Engineer: The target is a glyoxalase/bleomycin resistance protein/dioxygenase from Pseudomonadota.

Target sequence: MKYSVSIDVPDLAKGIAFYTDVFGVQEVARPIDVYAVLRGSGGQAFGIIQKPEGSEPAPETDDRRHYTRHWTPVHMDIEVDDFDATLDRLTAAGGTVEQVFDMENRPKTAFCADPFGNGFCLMETRD

Starting minibinder: KVYTFNDFLYNPELAQEFINLFKDDPVMLDKVLEMMEGAVDQMGDPEIKALYEGFKAAVQKAIAEYRKEHQ

In silico complex, binder last:
């Protein structure tokens, strides 16, 4: 089994800017006007896709896209070398730090959100 | 450089650059090709479709050569 991740955002330029400012990822391709491919220092790529606020997320549903923080049954675990500096950049870029776990003799973790309502876990690289 | 739909479509020599971006990410390779193909189909232009089929064939050839060398 192989997989990739795509992140829905209401505005492509803002989505790219957030992930580049916070994580130092680089946009490497724009295969269509609403989809950007970003690549991290680990060589893994993910997608940012522009989907309008209020758009239909699936056929035959009453649900609509809302880019506010909500319960999300799926999230990414993002491992970084500079955990504290990344949290600072995250907050400065309009993200949210929801909870930090800083246990003695353990790598730090934090529950975070991007400005578009997508939750993720930030993790400190293990020695 | 950020490579776009038009970059790949009108510059067949960039098939190797496309593979360099995605050769070790087969899911993103397939997803990018699917998105470009969908855009080509929606446009309904036979000349654009022919250009895309040429690009796709060049990409398929290059990825097959890469995988053969890295078995």
């Amino acid at each position: 089994m192989k997989y990739s991740v795509s992140i829905d955002v209401p505005d492509l330029a803002k989505g790219i800017a957030f992930y580049t400012d916070v994580f130092g990822v680089q946009e490497v391709a724009r295969p269509i006007d609403v989809y950007a491919v970003l690549r991290g220092s680990g060589g893994q790529a993910f997608g940012i896709i522009q989907k309008p606020e209020g758009s239909e997320p699936a056929p035959e549903t009453d649900d609509r896209r809302h880019y506010t923080r909500h319960w999300t049954p799926v999230h990414m675990d993002i491992e970084v070398d500079d955990f504290d500096a990344t949290l600072d950049r995250l907050t400065a870029a309009g993200g949210t730090v929801e909870q930090v776990f800083d246990m003695e003799n353990r790598p730090k973790t934090a529950f975070c959100a991007d400005p578009f309502g997508n939750g993720f876990c930030l993790m400190e690289t293990r020695d | 450089k950020v490579y776009t739909f038009n970059d790949f479509l009108y510059n067949p020599e960039l098939a190797q650059e496309f593979i360099n971006l995605f050769k070790d990410d087969p899911v993103m390779l397939d997803k990018v090709l699917e998105m470009m193909e969908g855009a080509v189909d929606q446009m309904g232009d036979p000349e654009i479709k022919a250009l895309y089929e040429g690009f796709k064939a060049a990409v398929q050839k290059a990825i097959a050569e890469y995988r053969k060398e890295h078995q």

Analyst: All structures and binding effects here are computed predictions rather than measurements.

Engineer: The binder's loop residue Tyr3 makes a backbone-to-backbone hydrogen bond with target Arg30. Would Y3L make the complex more or less stable?

Analyst: About equally stable, by prediction, so the parent stays. Leu3 keeps that bond, which doesn't involve the side chain.

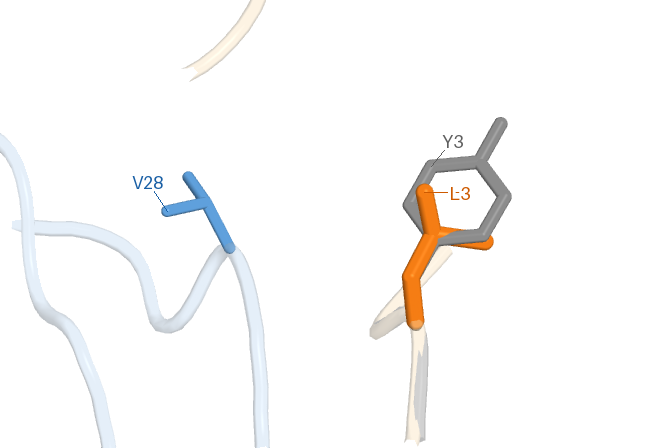
Y3L near target Val28, with the old side chain gray, the new one orange and the target blue. The close-ups each come from a single predicted structure, whose polar contacts are dashed; a bond that most other predictions lack is treated as absent in the text.

Engineer: Binder Leu21, in helix 2, touches target Val28 and hydrogen-bonds through its backbone to Arg39. Binder Val27, in helix 3, meets target Lys2, Tyr3 and Ser4. Could L21I/V27Q tighten the hold?

Analyst: No, the predicted hold is looser. No reliable bound arrangement emerges, so contacts can't explain it.

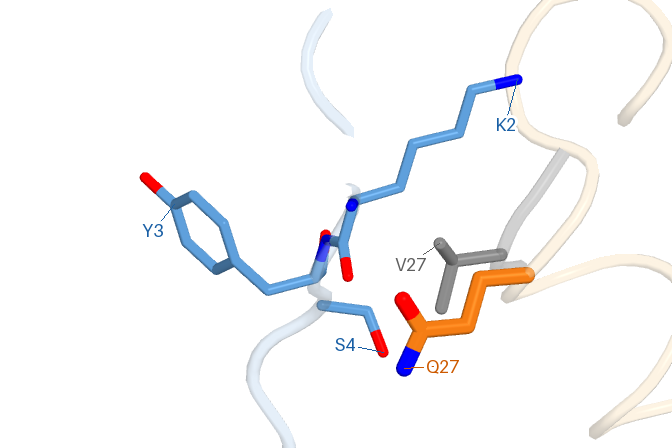
V27Q beside target Lys2, Tyr3 and Ser4.

Engineer: Any binding penalty from V2L/V27R? It changes Val27 again, plus the binder's loop residue Val2, which rests against target Glu27 and Ala29.

Analyst: Yes, a large predicted penalty, and the binder's placement is uncertain. Both variants replacing Val27 introduce a long polar side chain, which may fit poorly, but neither isolates that edit.

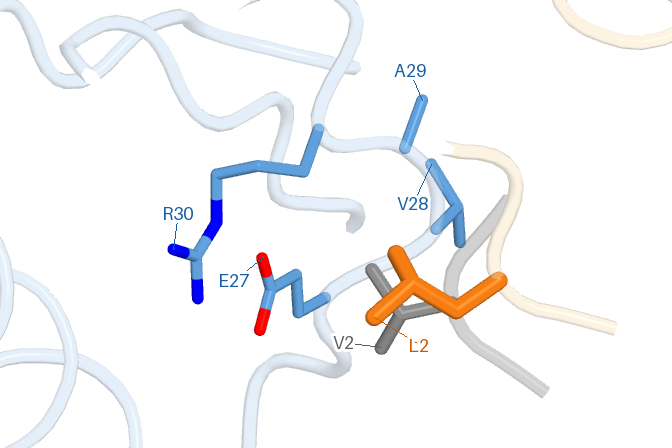
V2L beside target Glu27, Val28, Ala29 and Arg30.

Engineer: Binder Met35, in helix 3, lies against target Ile32 and Tyr35. What would M35L do to the complex's stability?

Analyst: It is predicted to rise, and this variant becomes the parent. Leu35 touches the same residues. Leucine is similarly hydrophobic but less flexible, so it may lose less freedom on binding.

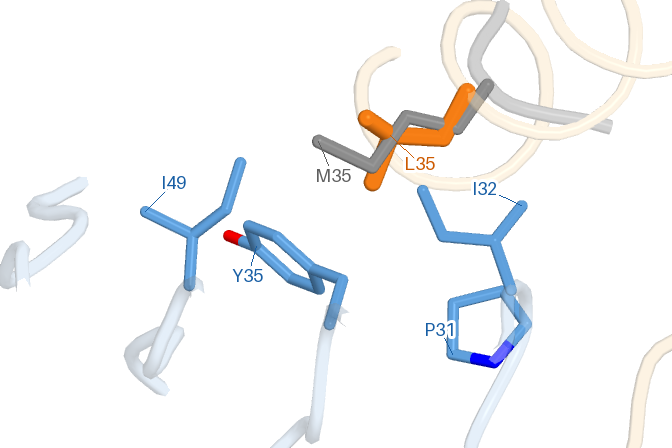
M35L among target Pro31, Ile32, Tyr35 and Ile49.

Engineer: Could K23A/L35Q give a tighter hold? It replaces that new leucine and binder Lys23, a loop residue without lasting target contact.

Analyst: No, a looser hold is expected. Gln35 still meets target Ile32 and Tyr35, but binder Lys31 loses contact with that tyrosine. A polar amide may suit this hydrophobic patch poorly, though K23A could contribute.

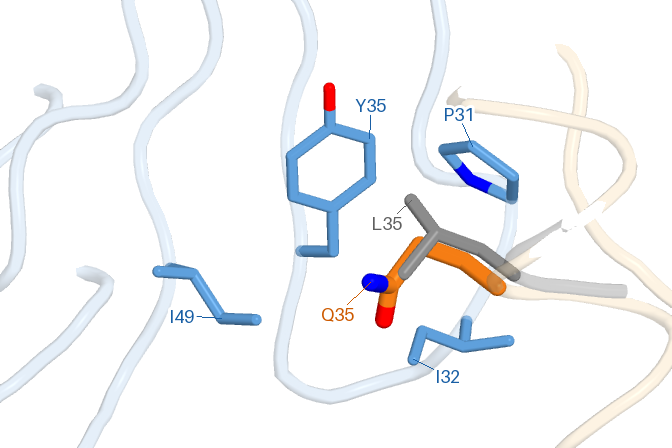
L35Q among target Pro31, Ile32, Tyr35 and Ile49.

Engineer: The binder's loop residue Asp25 grazes target Arg39 and Ala45, while its helix 3 residue Met36 brushes target Pro31 and Ile32. Any penalty from D25V/M36T?

Analyst: Yes, a computed penalty. Val25 has no steady partner, and Thr36 meets target Pro31. Binder Phe8, Phe18 and Phe22 gain packing, but Phe5 and Leu21 lose their backbone hydrogen bonds and Lys31 leaves target Tyr35. Those losses may outweigh the gains.

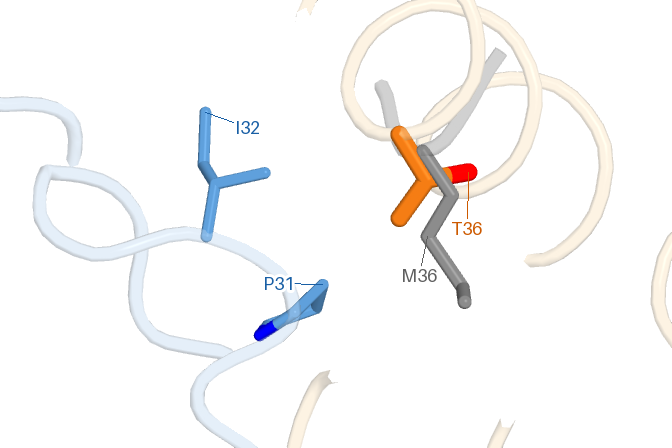
M36T beside target Pro31 and Ile32.

Engineer: Binder Leu21 bonds to target Arg39, and binder Leu35 touches target Ile32 and Tyr35. Would L21F/L35F leave the complex more or less stable?

Analyst: Far less stable, by prediction, with no dependable picture of the interface. The rings may be too bulky at either position or both.

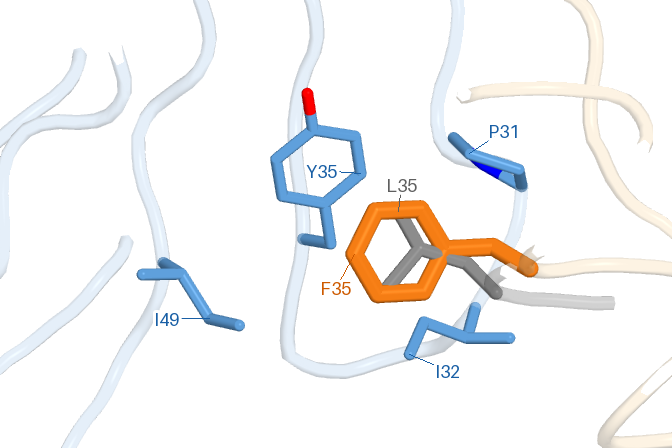
L35F among target Pro31, Ile32, Tyr35 and Ile49.

Engineer: Could L35I alone tighten the hold on that same patch?

Analyst: No, the modelled hold loosens, although Ile35 keeps both partners and adds target Pro31. Isoleucine branches next to the backbone, which may suit the helix less well.

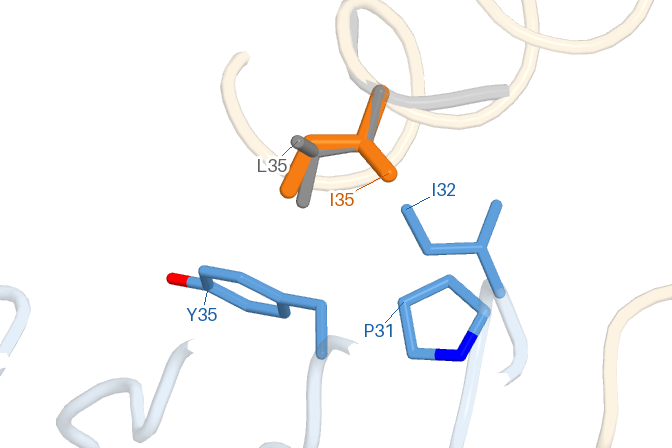
L35I beside target Pro31, Ile32 and Tyr35.

Engineer: Binder Phe5, in helix 1, bonds backbone to backbone with target Arg30, as binder Tyr3 does. Does Y3R/F5Y carry a penalty?

Analyst: Yes, predicted binding weakens. Arg3 keeps its bond, while Tyr5 loses its own and leans on target Pro31. Binder Val2 gains contact with target Arg30. This variant can't separate the two edits' effects.

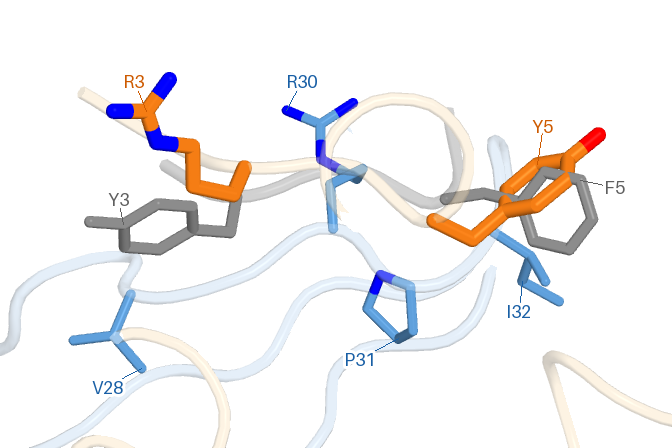
Y3R/F5Y near target Val28, Arg30, Pro31 and Ile32.

Engineer: If L21M went in, where the binder's backbone bonds to target Arg39, would stability change?

Analyst: It is predicted to stay similar, so the parent remains. Met21 keeps the bond and touches target Val28. A flexible hydrophobic chain seems an adequate substitute.

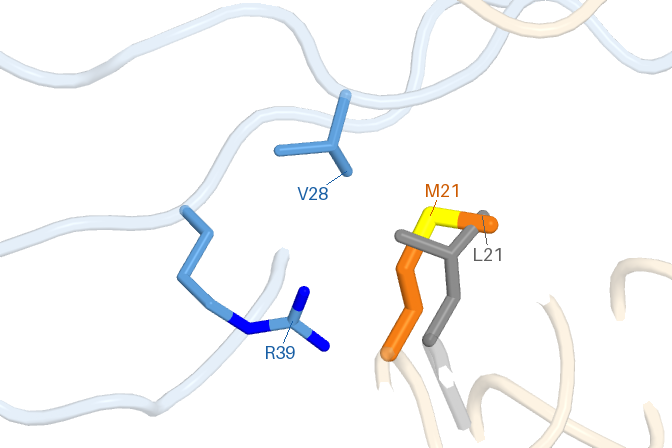
L21M beside target Val28 and Arg39.

Engineer: In binder helix 3, Pro26 touches target Lys2, and Met28 nestles against target Val37, Ala45 and Phe46. Could P26L/M28L strengthen the hold?

Analyst: No, the computed hold is far looser. Leu26 makes no lasting contact, Leu28 trades target Val37 for Ser4, and binder Lys31 leaves target Tyr35. Leucine may lack methionine's reach, or removing proline may disturb the helix's start.

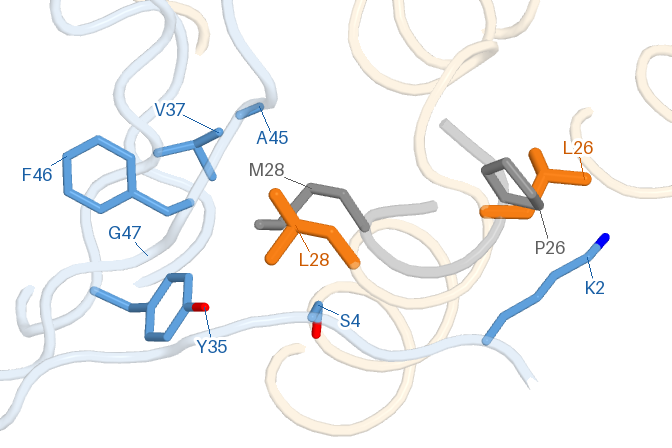
P26L/M28L near target Lys2, Ser4, Tyr35, Val37, Ala45 and Phe46.

Engineer: Any penalty from F5V/L21Y, at the binder positions whose backbones bond to target Arg30 and Arg39?

Analyst: Yes, a large predicted one, and the binder can't be placed with confidence. Both variants with a ring at binder position 21 fare badly, suggesting crowding, but each carries another edit.

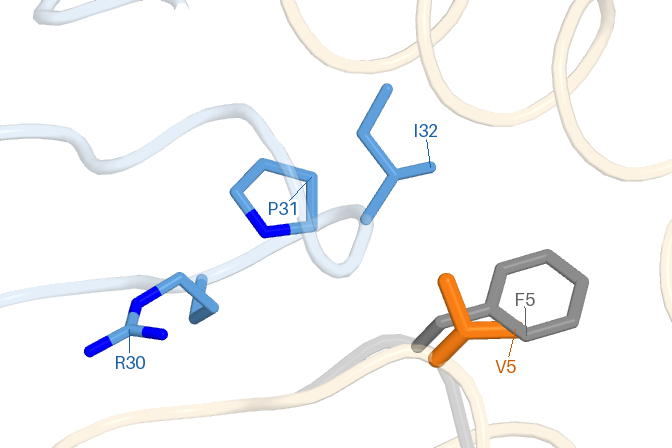
F5V near target Arg30, Pro31 and Ile32.

Engineer: What about F5Y alone, given binder Phe5's bond to target Arg30? More or less stable?

Analyst: Less stable, in the prediction. Tyr5 keeps the bond and adds contact with target Pro31, so the contacts don't explain the loss.

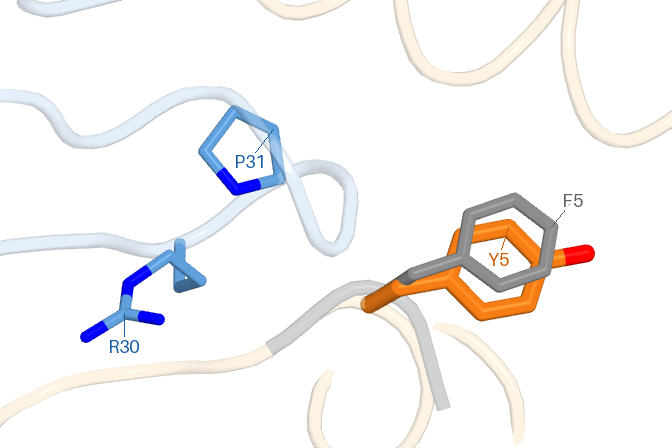
F5Y beside target Arg30 and Pro31.

Engineer: Could F5I/L21V, again where the binder bonds to target Arg30 and Arg39, tighten the hold?

Analyst: No, it is expected to loosen. Ile5 loses its bond and only skims the target, while Val21 keeps its bond and meets target Val28. Binder Val2 and Phe22 gain contacts. Both new side chains branch near the backbone, possibly unsettling their helices.

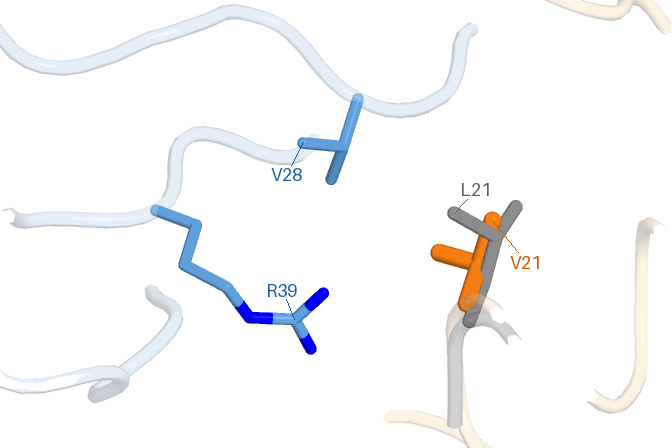
L21V beside target Val28 and Arg39.

Engineer: Is there a cost to F5R, which puts a charge on the residue bonded to target Arg30?

Analyst: None predicted, and no bonus either, so the parent stays. Arg5 loses the bond and only grazes target Arg30 and Pro31. Apparently neither that bond nor the ring is essential.

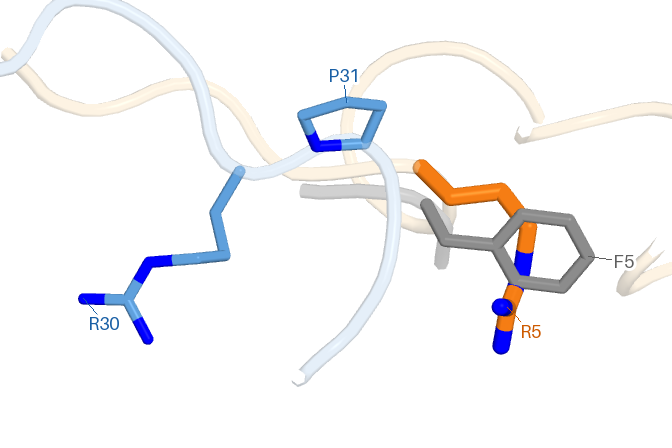
F5R beside target Arg30 and Pro31.

Engineer: Binder Met28 sits against target Val37, Ala45 and Phe46. Would M28K raise or lower stability?

Analyst: Predicted stability falls. Lys28 hydrogen-bonds to target Ser4, Tyr35 and the Val5 backbone, and still touches Phe46, but loses Val37 and Ala45. Binder Lys31 also leaves target Tyr35. The new bonds probably don't repay placing a charge in a hydrophobic site.

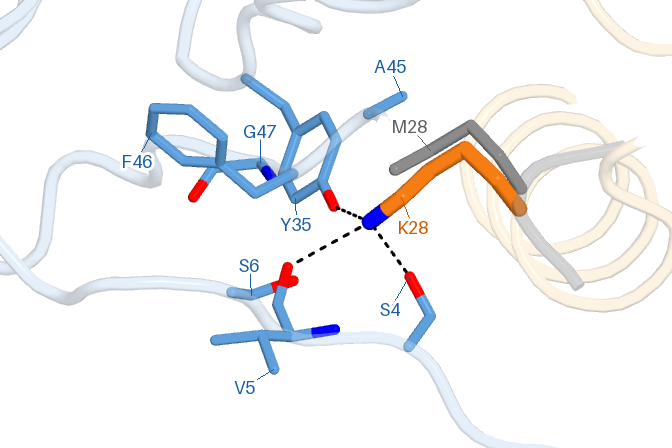
M28K among target Ser4, Val5, Tyr35, Ala45 and Phe46.

Engineer: Binder Ala64, in helix 4, has no persistent target contact. Could A64E give a tighter hold?

Analyst: No, the modelled hold stays similar, and the parent is kept. Glu64 doesn't engage the target either, which probably explains it.

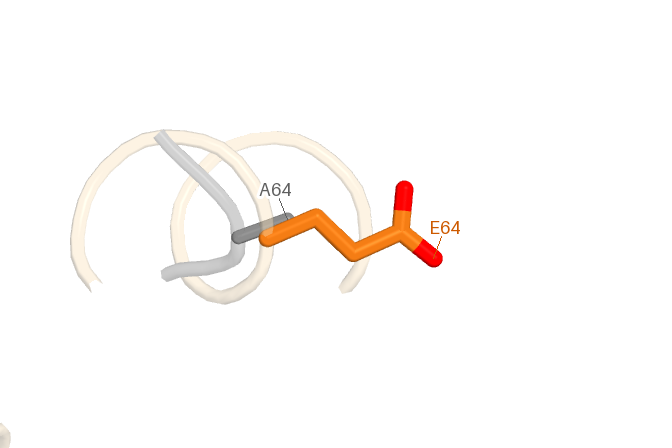
A64E, with no target residue close enough to draw.

Engineer: Binder Leu14 and Asn20, in helix 2, also lack steady target contacts. Any penalty from L14E/N20D?

Analyst: None; it's a large predicted bonus, and this variant becomes the parent. Neither new residue has a lasting target partner. Elsewhere, binder Phe8 gains target Pro31, binder Phe18 gains target Ala29, and binder Leu21 swaps its bond to target Arg39 for packing against it. The added negative charges may improve electrostatics or shift how the helices sit, but neither edit can be credited alone.

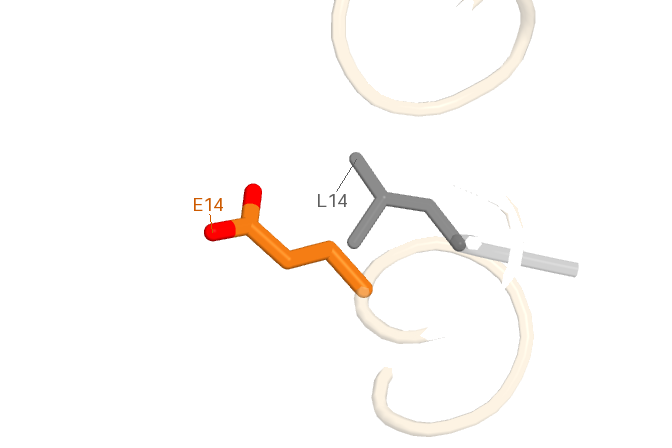
L14E, with no target residue close enough to draw.

Engineer: Which design comes out best overall?

Analyst: The one carrying L14E/N20D/M35L, predicted to bind far better than the start, with a confidently modelled interface.

Final sequence: KVYTFNDFLYNPEEAQEFIDLFKDDPVMLDKVLELMEGAVDQMGDPEIKALYEGFKAAVQKAIAEYRKEHQ

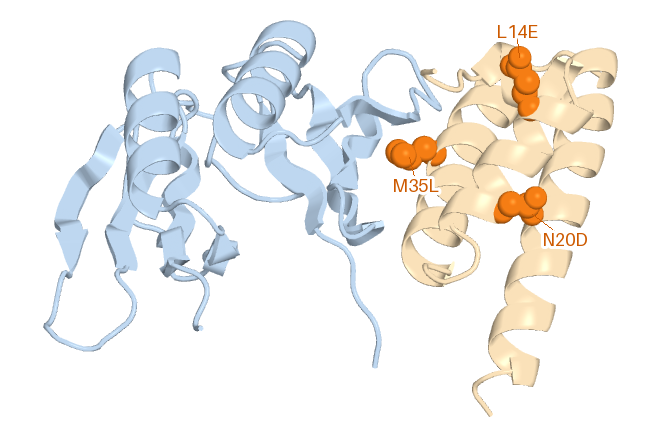
The final complex, with the target pale blue, the binder pale orange and the L14E/N20D/M35L side chains as orange spheres.

Engineer: So what does this target want from a binder?

Analyst: The predictions favor well-fitted hydrophobic side chains on binder helix 3. Position 35 prefers leucine over methionine or isoleucine against target Ile32 and Tyr35. Position 28 prefers methionine over lysine against target Val37, Ala45 and Phe46. Binder Val27, beside the target's N-terminal residues, seems worth keeping.

The binder's Phe8, Phe18 and Phe22 add aromatic packing, though no variant tests them, and its position 21 accepts leucine or methionine beside target Arg39. Binder positions 3 and 5 pair with the backbone of target Arg30, tolerating leucine and arginine respectively. Away from direct contact, the predictions favor binder Glu14 and Asp20 together.

In the binder, they disfavor Tyr5, Lys28 and Ile35, each despite new contacts. On the weaker evidence of paired edits, they also argue against rings at 21, long polar chains at 27, glutamine or phenylalanine at 35, and the combinations D25V/M36T and P26L/M28L.